# A nanobody against a bacterial SCP2 domain-containing protein

The surface that the nanobody covered on this bacterial SCP2 domain-containing protein consisted mainly of two helical stretches and the loop between them. It offered exposed hydrophobic side chains, backbone groups available for hydrogen bonding and a few charges around the edge. All structures here were predicted, and every binding outcome was calculated from those models rather than measured.

Target sequence: MPAYLTPEWFSAADSALRADATLRTASLNSTLILQQTVRCDDETITWHIRLENGSVSLHVGAAENPTVAFSCDRSIADAIHIGLISAQAAFMSGNLQLGGDVSALISNGELFAGLGDALAALR

Starting nanobody: QVQLQESGGGLVQAGGSLRLSCAASGNGVSKYNMGWYRQAPGKEREFVAGIKRDITLYADSVKGRFTISRDNAKNTVYLQMNSLKPEDTAVYYCAAYDPSAGILYWGQGTQVTVSS

The predicted pose of the binder on its target:
């Protein structure tokens, strides 16, 4: 398994998202850009996932106009990745910051769960 | 469902050590992903350390100084805190995450005060 948030991991994550038939079906009538920013000691790591008309892909770097943006410290990103806690639990405890169109997150809960499931194989 | 009770907090001088304990009742700690969080006055509760099976994670601010461990036979989770700094002053909470239920259970908290 590639180490989390390495170039190899990002490549594997993009491949996993593109191959997931359930996500493609869920994205047929949706346009959603999900940005993640992870704060490390001396840098930040940013990537975004695009869901557009039956296509799902991951891109390193910031999006111009993300629909929803998440940010957290590296330890929280690692904790969510290994399943120590969920993103929801991290948010409720004040360890994950949420920005953008929060109603899109609520309205698309099943889609967000599907994204987590598609990436769980890389753990 | 689980009930958590922290102990071992107190006043300690900078550079000192404390060991926090978290006793669980109701269900065994081995069924949960266990963690420690802390909250300083006027701040949000922040993650300190967590343990899932035998994988441990630490916040960058405590890495190398704090150690989380668990003793399944005693149904207890520990936080060994070394080289304490005034910045470590906070109420420390034990937490149990149930991945099957998606629920995070909290203890009552124990105060740690580090004087310079």
């Amino acid at each position: 398994m590639p180490a989390y948030l390495t170039p190899e991991w990002f490549s594997a994550a993009d491949s996993a998202l593109r191959a997931d038939a359930t996500l493609r079906t869920a994205s047929l009538n949706s346009t959603l850009i999900l940005q993640q920013t992870v704060r490390c000691d001396d840098e930040t790591i940013t990537w975004h996932i695009r869901l557009e008309n039956g296509s799902v892909s991951l891109h390193v770097g910031a999006a111009e106009n993300p629909t929803v943006a998440f940010s957290c410290d590296r330890s929280i990103a690692d904790a969510i990745h290994i399943g120590l806690i969920s993103a929801q639990a991290a948010f409720m405890s004040g360890n994950l910051q949420l920005g953008g169109d929060v109603s899109a997150l609520i309205s698309n809960g099943e889609l967000f769960a599907g994204l987590g499931d598609a990436l769980a194989a890389l753990r | 469902q689980v009930q958590l009770q922290e102990s071992g907090g107190g006043l300690v001088q900078a550079g000192g050590s404390l060991r926090l304990s978290c006793a669980a009742s109701g269900n065994g700690v081995s069924k949960y992903n266990m963690g420690w969080y802390r909250q300083a006055p006027g701040k949000e509760r922040e993650f300190v350390a967590g343990i899932k099976r035998d994988i441990t994670l630490y916040a960058d601010s405590v890495k190398g100084r704090f150690t989380i461990s668990r003793d399944n036979a005693k149904n207890t989770v520990y936080l060994q805190m070394n080289s304490l700094k005034p910045e470590d002053t906070a109420v420390y909470y034990c937490a149990a995450y149930d991945p099957s239920a998606g629920i995070l259970y909290w203890g009552q908290g124990t105060q740690v005060t580090v004087s310079s």

Residues are numbered sequentially along each chain, without an antibody numbering scheme. Each mutant was made from the best design so far and compared with it.

## CDR3 and CDR2 at the target's central loop

The first mutant had leucine in place of Tyr97, a CDR3 residue whose ring lay against the target's Leu84, Ile85 and Ala89. The modelled interaction got much weaker, and no reliable pose emerged. Leucine is hydrophobic too, so the loss suggested that this patch needed something more, perhaps the reach or flat face of the ring.

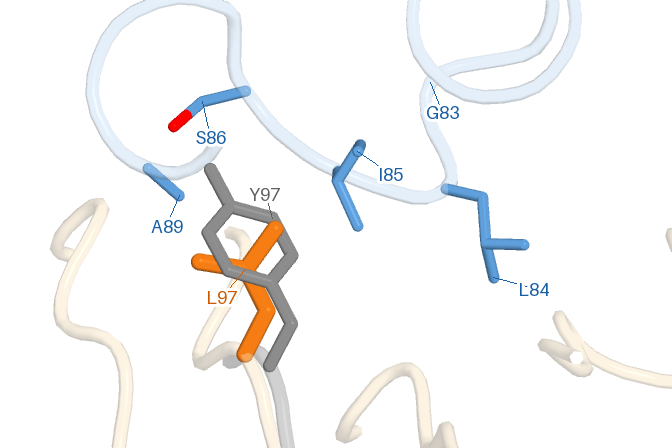
Leucine in place of Tyr97 near the target's Leu84, Ile85 and Ala89, with the old side chain gray, the new one orange and target residues blue. Throughout, dashed lines are the polar contacts of just the one model drawn; only those that persist from model to model count as bonds in the text.

Aspartate in place of Tyr97 put a short, charged side chain at the same hydrophobic patch. This was predicted to be very harmful, and the nanobody's placement became uncertain. A carboxylate is costly to remove from water and, like leucine, probably could not cover the surface that the ring had covered.

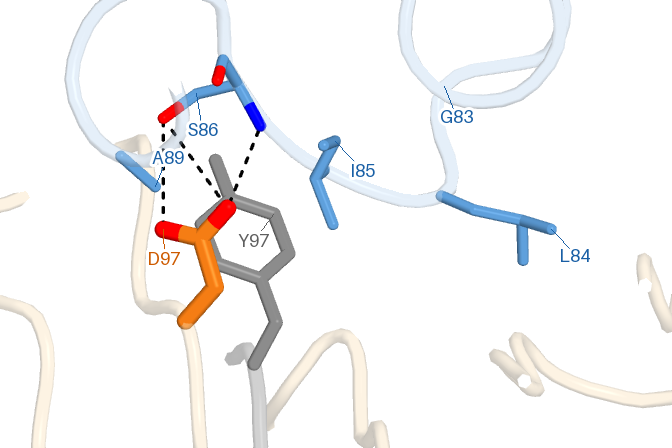
Aspartate in place of Tyr97, beside target residues Gly83 to Ser86 and Ala89.

In CDR2, tyrosine was tried in place of Lys52, which hydrogen-bonded to the backbone of the target's Ile82 and leaned on Leu84. The calculation strongly disfavored the mutant and found no dependable pose. Lysine can lay its carbon chain along a hydrophobic neighbor while its amine reaches a backbone carbonyl, a geometry that a rigid ring probably could not reproduce.

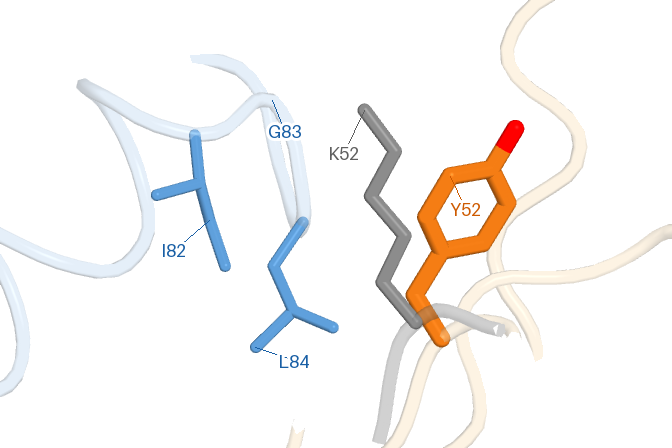
Tyrosine in place of Lys52, overlaid on the earlier pose near the target's Ile82, Gly83 and Leu84.

Next came glutamate in place of Arg53, a CDR2 residue with no persistent contact with the target. The mutant was a better predicted binder and became the best design so far. The glutamate made no lasting contact either, so direct interactions did not explain the gain. In this model, the binder's Tyr97 also hydrogen-bonded to the target's Ser86, and its Lys52 sat near the target's like-charged Arg123. Glu53 was carried forward.

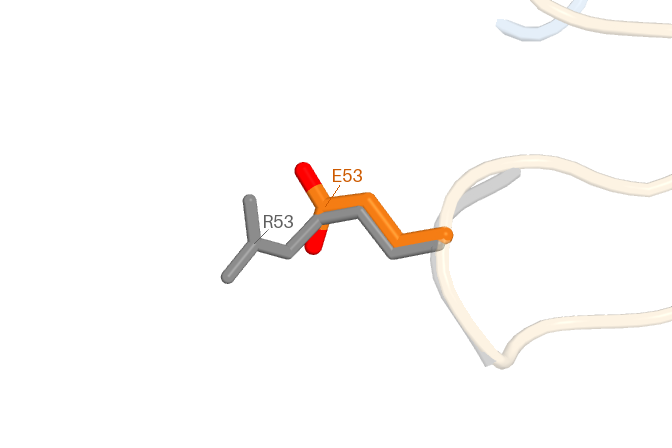
Glutamate in place of Arg53, with no target residue close enough to be drawn.

## Around the target's Leu84 and Ile82

One mutant combined threonine in place of Ile51, which grazed the target's Leu84, with tryptophan in place of Tyr97, which covered the hydrophobic patch and bonded to Ser86. The predicted interaction weakened sharply, leaving no trustworthy pose. Tryptophan is aromatic but bulkier than tyrosine and lacks its hydroxyl, while threonine might have disturbed the packing of CDR2. Either edit could have been responsible.

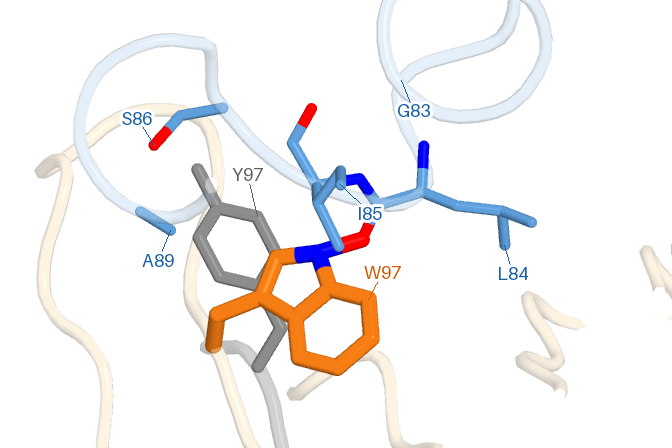
Tryptophan in place of Tyr97, near the target's Leu84, Ile85, Ser86 and Ala89.

Arginine in place of Ile51 was paired with lysine in place of Leu104. The isoleucine only brushed the target's Leu84, and the leucine, in CDR3, lightly touched Ile85, Ala89 and Ser93. The result was a far poorer predicted binder that could not be placed with confidence. Both edits brought positive charge to largely nonpolar surroundings, a plausible cost that could not be divided between them.

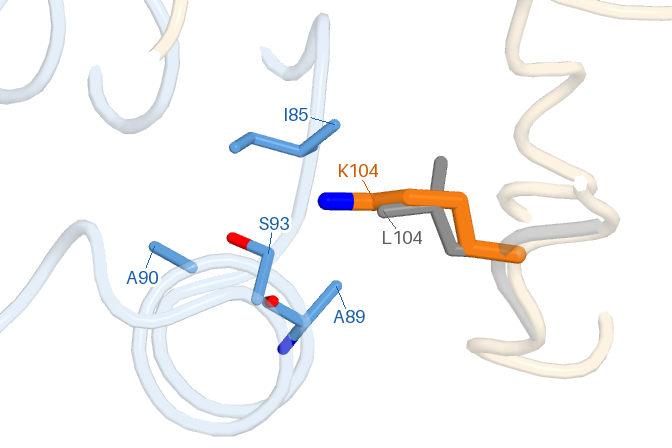
Lysine in place of Leu104, overlaid on the earlier pose near the target's Ile85, Ala89, Ala90 and Ser93.

Two CDR2 edits followed together: threonine in place of Ile55, which rested on the target's Ile82, and aspartate in place of Tyr58, which skimmed Ser75. The modelled interaction got weaker. Thr55 hardly reached Ile82, and Asp58 held no steady contact. Both side chains were shorter than the originals, so reduced coverage was a likely cause, though neither edit was tested alone.

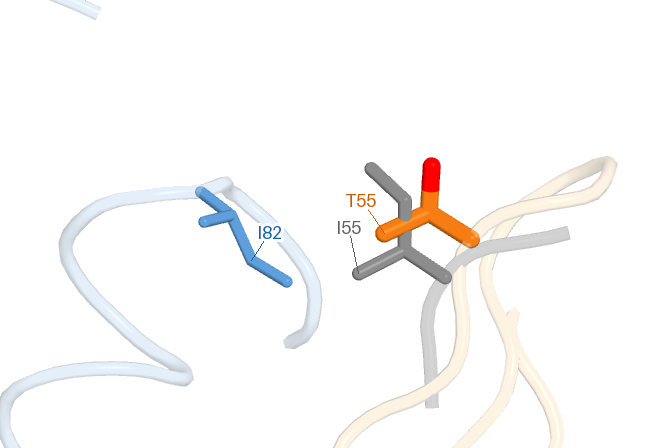
Threonine in place of Ile55, beside the target's Ile82.

Another mutant carried serine in place of Met34, a CDR1 residue just touching the target's Leu84, and aspartate in place of Lys52, the partner of the Ile82 backbone and Leu84. The pair was heavily disfavored by the calculation, with no settled pose. An acid might have seemed a good match for the target's nearby Arg123, but aspartate is short and cannot donate lysine's hydrogen bond. Position 34 usually points into a nanobody's core, so serine might also have loosened the fold.

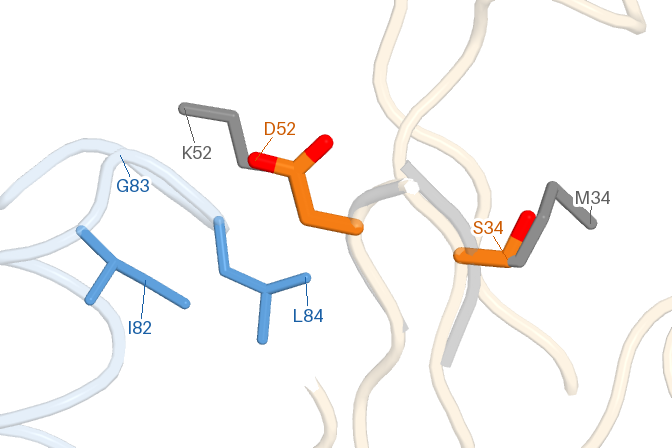
Aspartate in place of Lys52 and serine in place of Met34, overlaid on the earlier pose near the target's Ile82, Gly83 and Leu84.

Isoleucine in place of Lys52 came with arginine in place of Tyr97, changing the residues that met the target at Ile82 and Leu84 and at Leu84, Ile85, Ser86 and Ala89, respectively. Predicted binding fell steeply, and the model gave no reliable arrangement. Isoleucine has no side-chain hydrogen-bond donor, and arginine brought charge to a hydrophobic patch. One or both mismatches probably mattered.

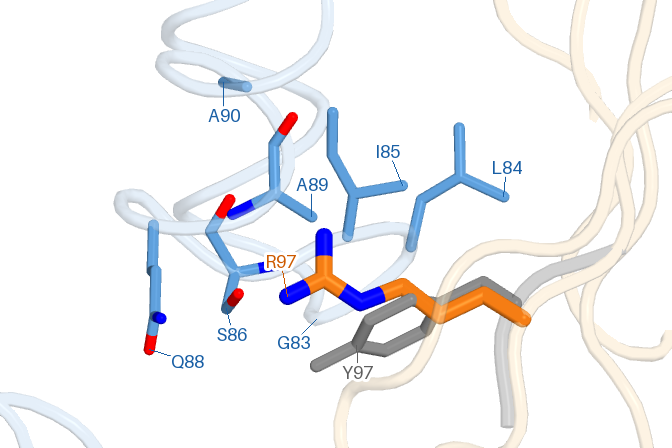
Arginine in place of Tyr97, overlaid on the earlier pose near target residues Gly83 to Ser86 and Gln88 to Ala90.

Asparagine was then tried in place of Gly50, which made only glancing contact with the target's Leu84. This single edit was predicted to be very harmful, and the pose was unresolved. Glycine has no side chain, so its likely contribution was to leave room for Leu84 and the surrounding binder residues.

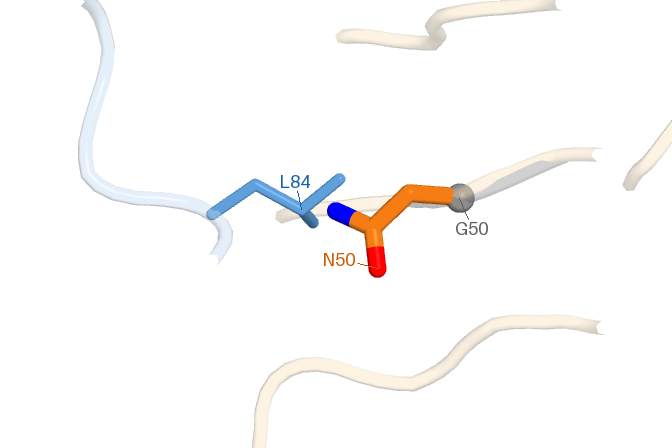
Asparagine in place of Gly50, overlaid on the earlier pose beside the target's Leu84.

## The helices and the loop between them

Phenylalanine in place of Leu104 enlarged a side chain that lightly touched the target's Ile85, Ala89 and Ser93. The mutant was a much poorer predicted binder, without a convincing pose. Light contact evidently did not guarantee spare room, and the rigid ring may have crowded the target's helix or the rest of CDR3.

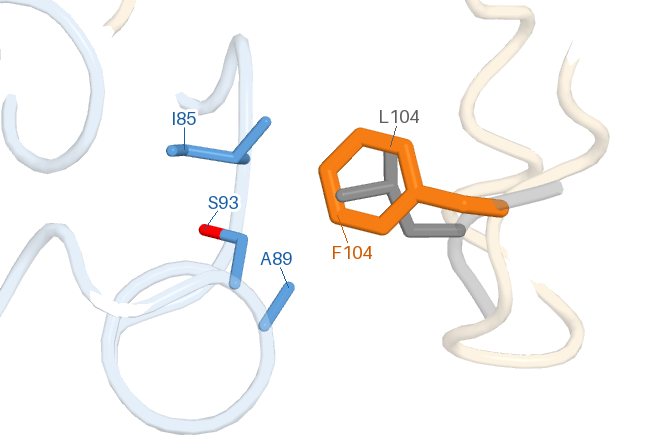
Phenylalanine in place of Leu104, near the target's Ile85, Ala89 and Ser93.

On the other helix, the target's Asp78, Ala79 and Ile82 supported the binder's Leu57. With asparagine in place of Leu57, the modelled interaction got far weaker and the binding position became doubtful. The two side chains are similar in size, which pointed to the polar amide as a poor substitute for nonpolar packing.

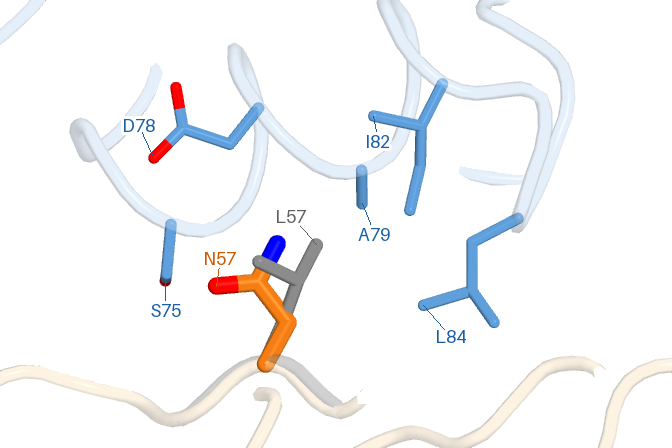
Asparagine in place of Leu57, overlaid on the earlier pose near the target's Ser75, Asp78, Ala79, Ile82 and Leu84.

Leucine in place of Lys52 was combined with threonine in place of Tyr97. Both original residues lay on the target's Leu84, with the lysine bonding to the Ile82 backbone and the tyrosine to Ser86. The calculation disfavored this mutant by a wide margin and produced no firm pose. Leucine lacked the amine and threonine lacked the ring, consistent with the earlier losses at these positions, although their separate effects were unknown.

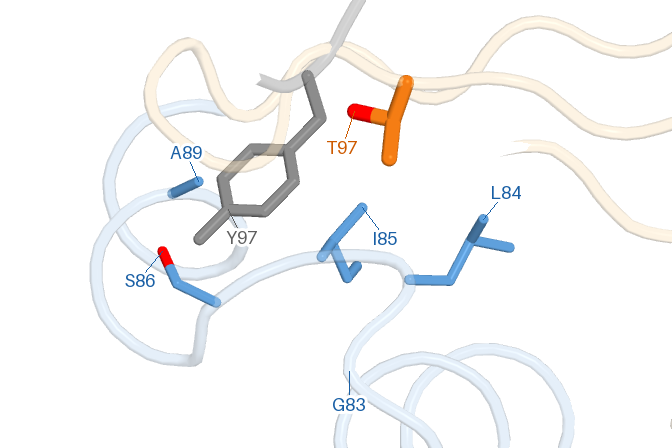
Threonine in place of Tyr97, near the target's Leu84, Ile85, Ser86 and Ala89.

Arginine in place of Asn33 was tested alongside phenylalanine in place of Tyr97. The asparagine, in CDR1, touched the target's Leu84 and hydrogen-bonded to the backbone of Gly83 and Leu84, while the tyrosine lay on the hydrophobic patch and bonded to Ser86. The pair was predicted to be severely harmful, and no credible pose remained. A long arginine probably could not copy the compact amide's bonds. Phenylalanine removed only a hydroxyl, but this mutant could not show whether that mattered.

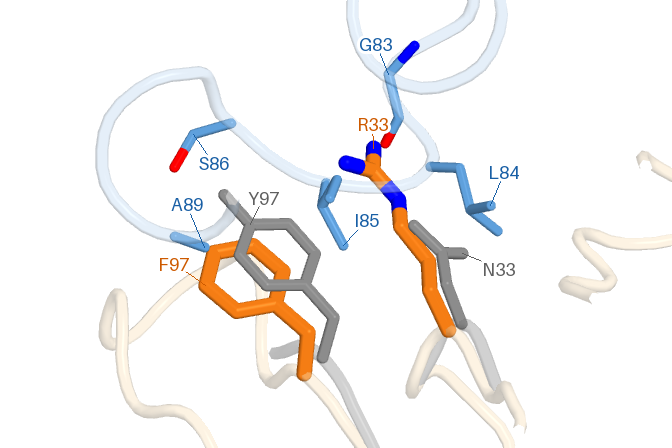
Phenylalanine in place of Tyr97 and arginine in place of Asn33, overlaid on the earlier pose near target residues Gly83 to Ser86 and Ala89.

Valine in place of Leu57, which lay on the target's Asp78, Ala79 and Ile82, was joined by aspartate in place of Gly102, a CDR3 residue with no regular contact. The modelled interaction got stronger, making this the best design so far. Val57 packed against the target's Ser75 and Leu84 instead, Asp102 hydrogen-bonded to Ser86, and the binder's Leu104 settled onto Ala89. Valine stayed nonpolar where asparagine had not, and aspartate supplied an acceptor at the interface's edge. Either could have helped, and both were carried forward.

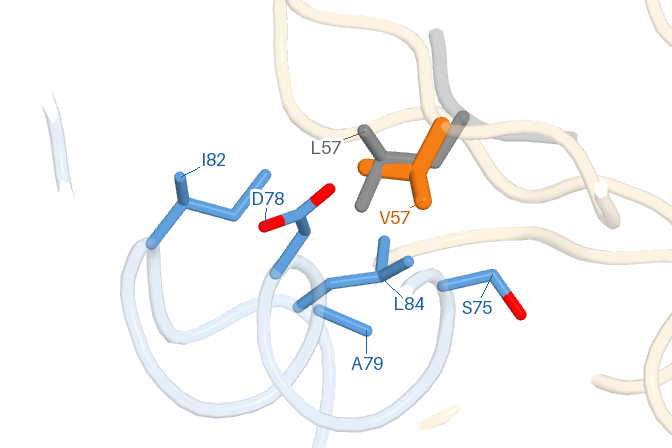
Valine in place of Leu57, near the target's Ser75, Asp78, Ala79, Ile82 and Leu84.

## The rim of the interface

Glutamine in place of Ile55 changed a residue that rested on the target's Ile82. The edit was predicted to be harmless but offered no gain, and it was not kept. Gln55 still lay against Ile82, suggesting that a polar side chain could serve here if it had enough reach.

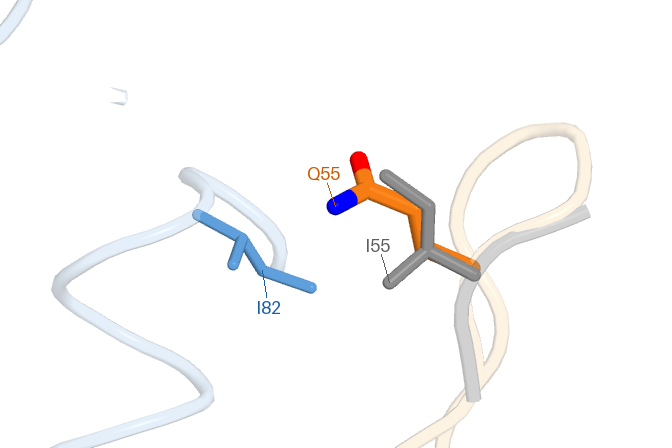
Glutamine in place of Ile55, beside the target's Ile82.

Proline in place of Ala101 altered a CDR3 position that had no stable contact. Predicted binding was essentially unchanged, so alanine stayed. The proline also remained clear of the target, although the binder's Asp102 now packed against the target's Gln88. The loop apparently tolerated a stiffer backbone without benefiting from it.

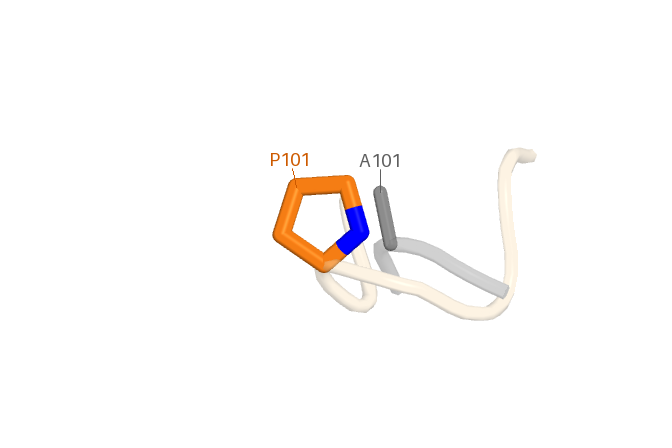
Proline in place of Ala101, with no target residue close enough to be drawn.

Arginine was tried in place of Ser100, another CDR3 residue without a steady partner. The calculation rated the mutant about the same, and the edit was not retained. Arg100 found no lasting contact, and the binder's Leu104 lost its packing on the target's Ala89. The added charge probably remained in solvent, where it cost little.

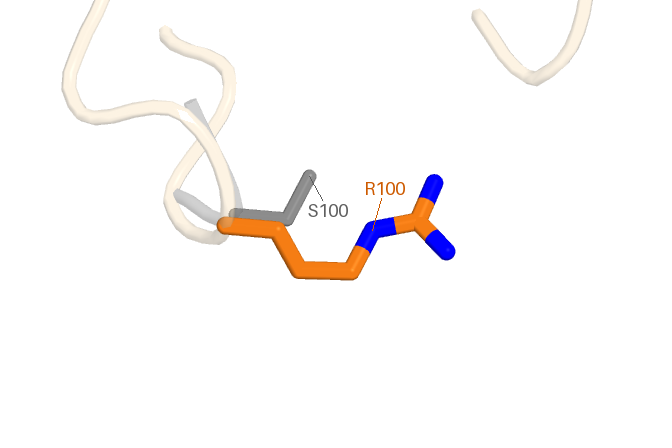
Arginine in place of Ser100, with no target residue close enough to be drawn.

## The whole interface

The best design overall had glutamate in place of Arg53, valine in place of Leu57 and aspartate in place of Gly102. It was a far better predicted binder than the starting nanobody, with a confidently modelled interface.

Final nanobody: QVQLQESGGGLVQAGGSLRLSCAASGNGVSKYNMGWYRQAPGKEREFVAGIKEDITVYADSVKGRFTISRDNAKNTVYLQMNSLKPEDTAVYYCAAYDPSADILYWGQGTQVTVSS

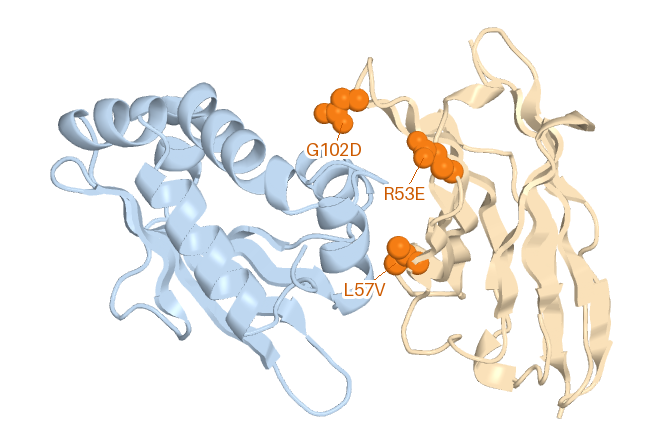
The final complex, with the target pale blue, the binder pale orange and the side chains that differ from the start shown as orange spheres.

The predictions favored a binder fitted closely around the target's Ile82 to Ser86. The binder's Asn33 and Lys52 supplied hydrogen bonds to the target's backbone while touching Leu84, and Tyr97 covered Leu84, Ile85 and Ala89. Every mutant that changed one of these three fared far worse in the calculation, though Asn33 was never changed alone. The framework's Phe47 and Trp106, both untested, extended the aromatic packing to the target's Ser75 and Ile76 and to Ser93, respectively.

Around this center, the models favored glycine at binder position 50, a compact nonpolar residue at 57, leucine at 104 and enough length at 55 to reach the target's Ile82. They also favored glutamate over arginine at 53, for no evident reason, and an aspartate at 102 bonding to the target's Ser86, a gain seen only together with Val57. Positions 100 and 101 tolerated the edits tried. The changes to avoid, according to the predictions, were added bulk at 50 or 104, a polar amide at 57, a smaller or charged residue at 97, and loss of the donors that met the target's loop backbone.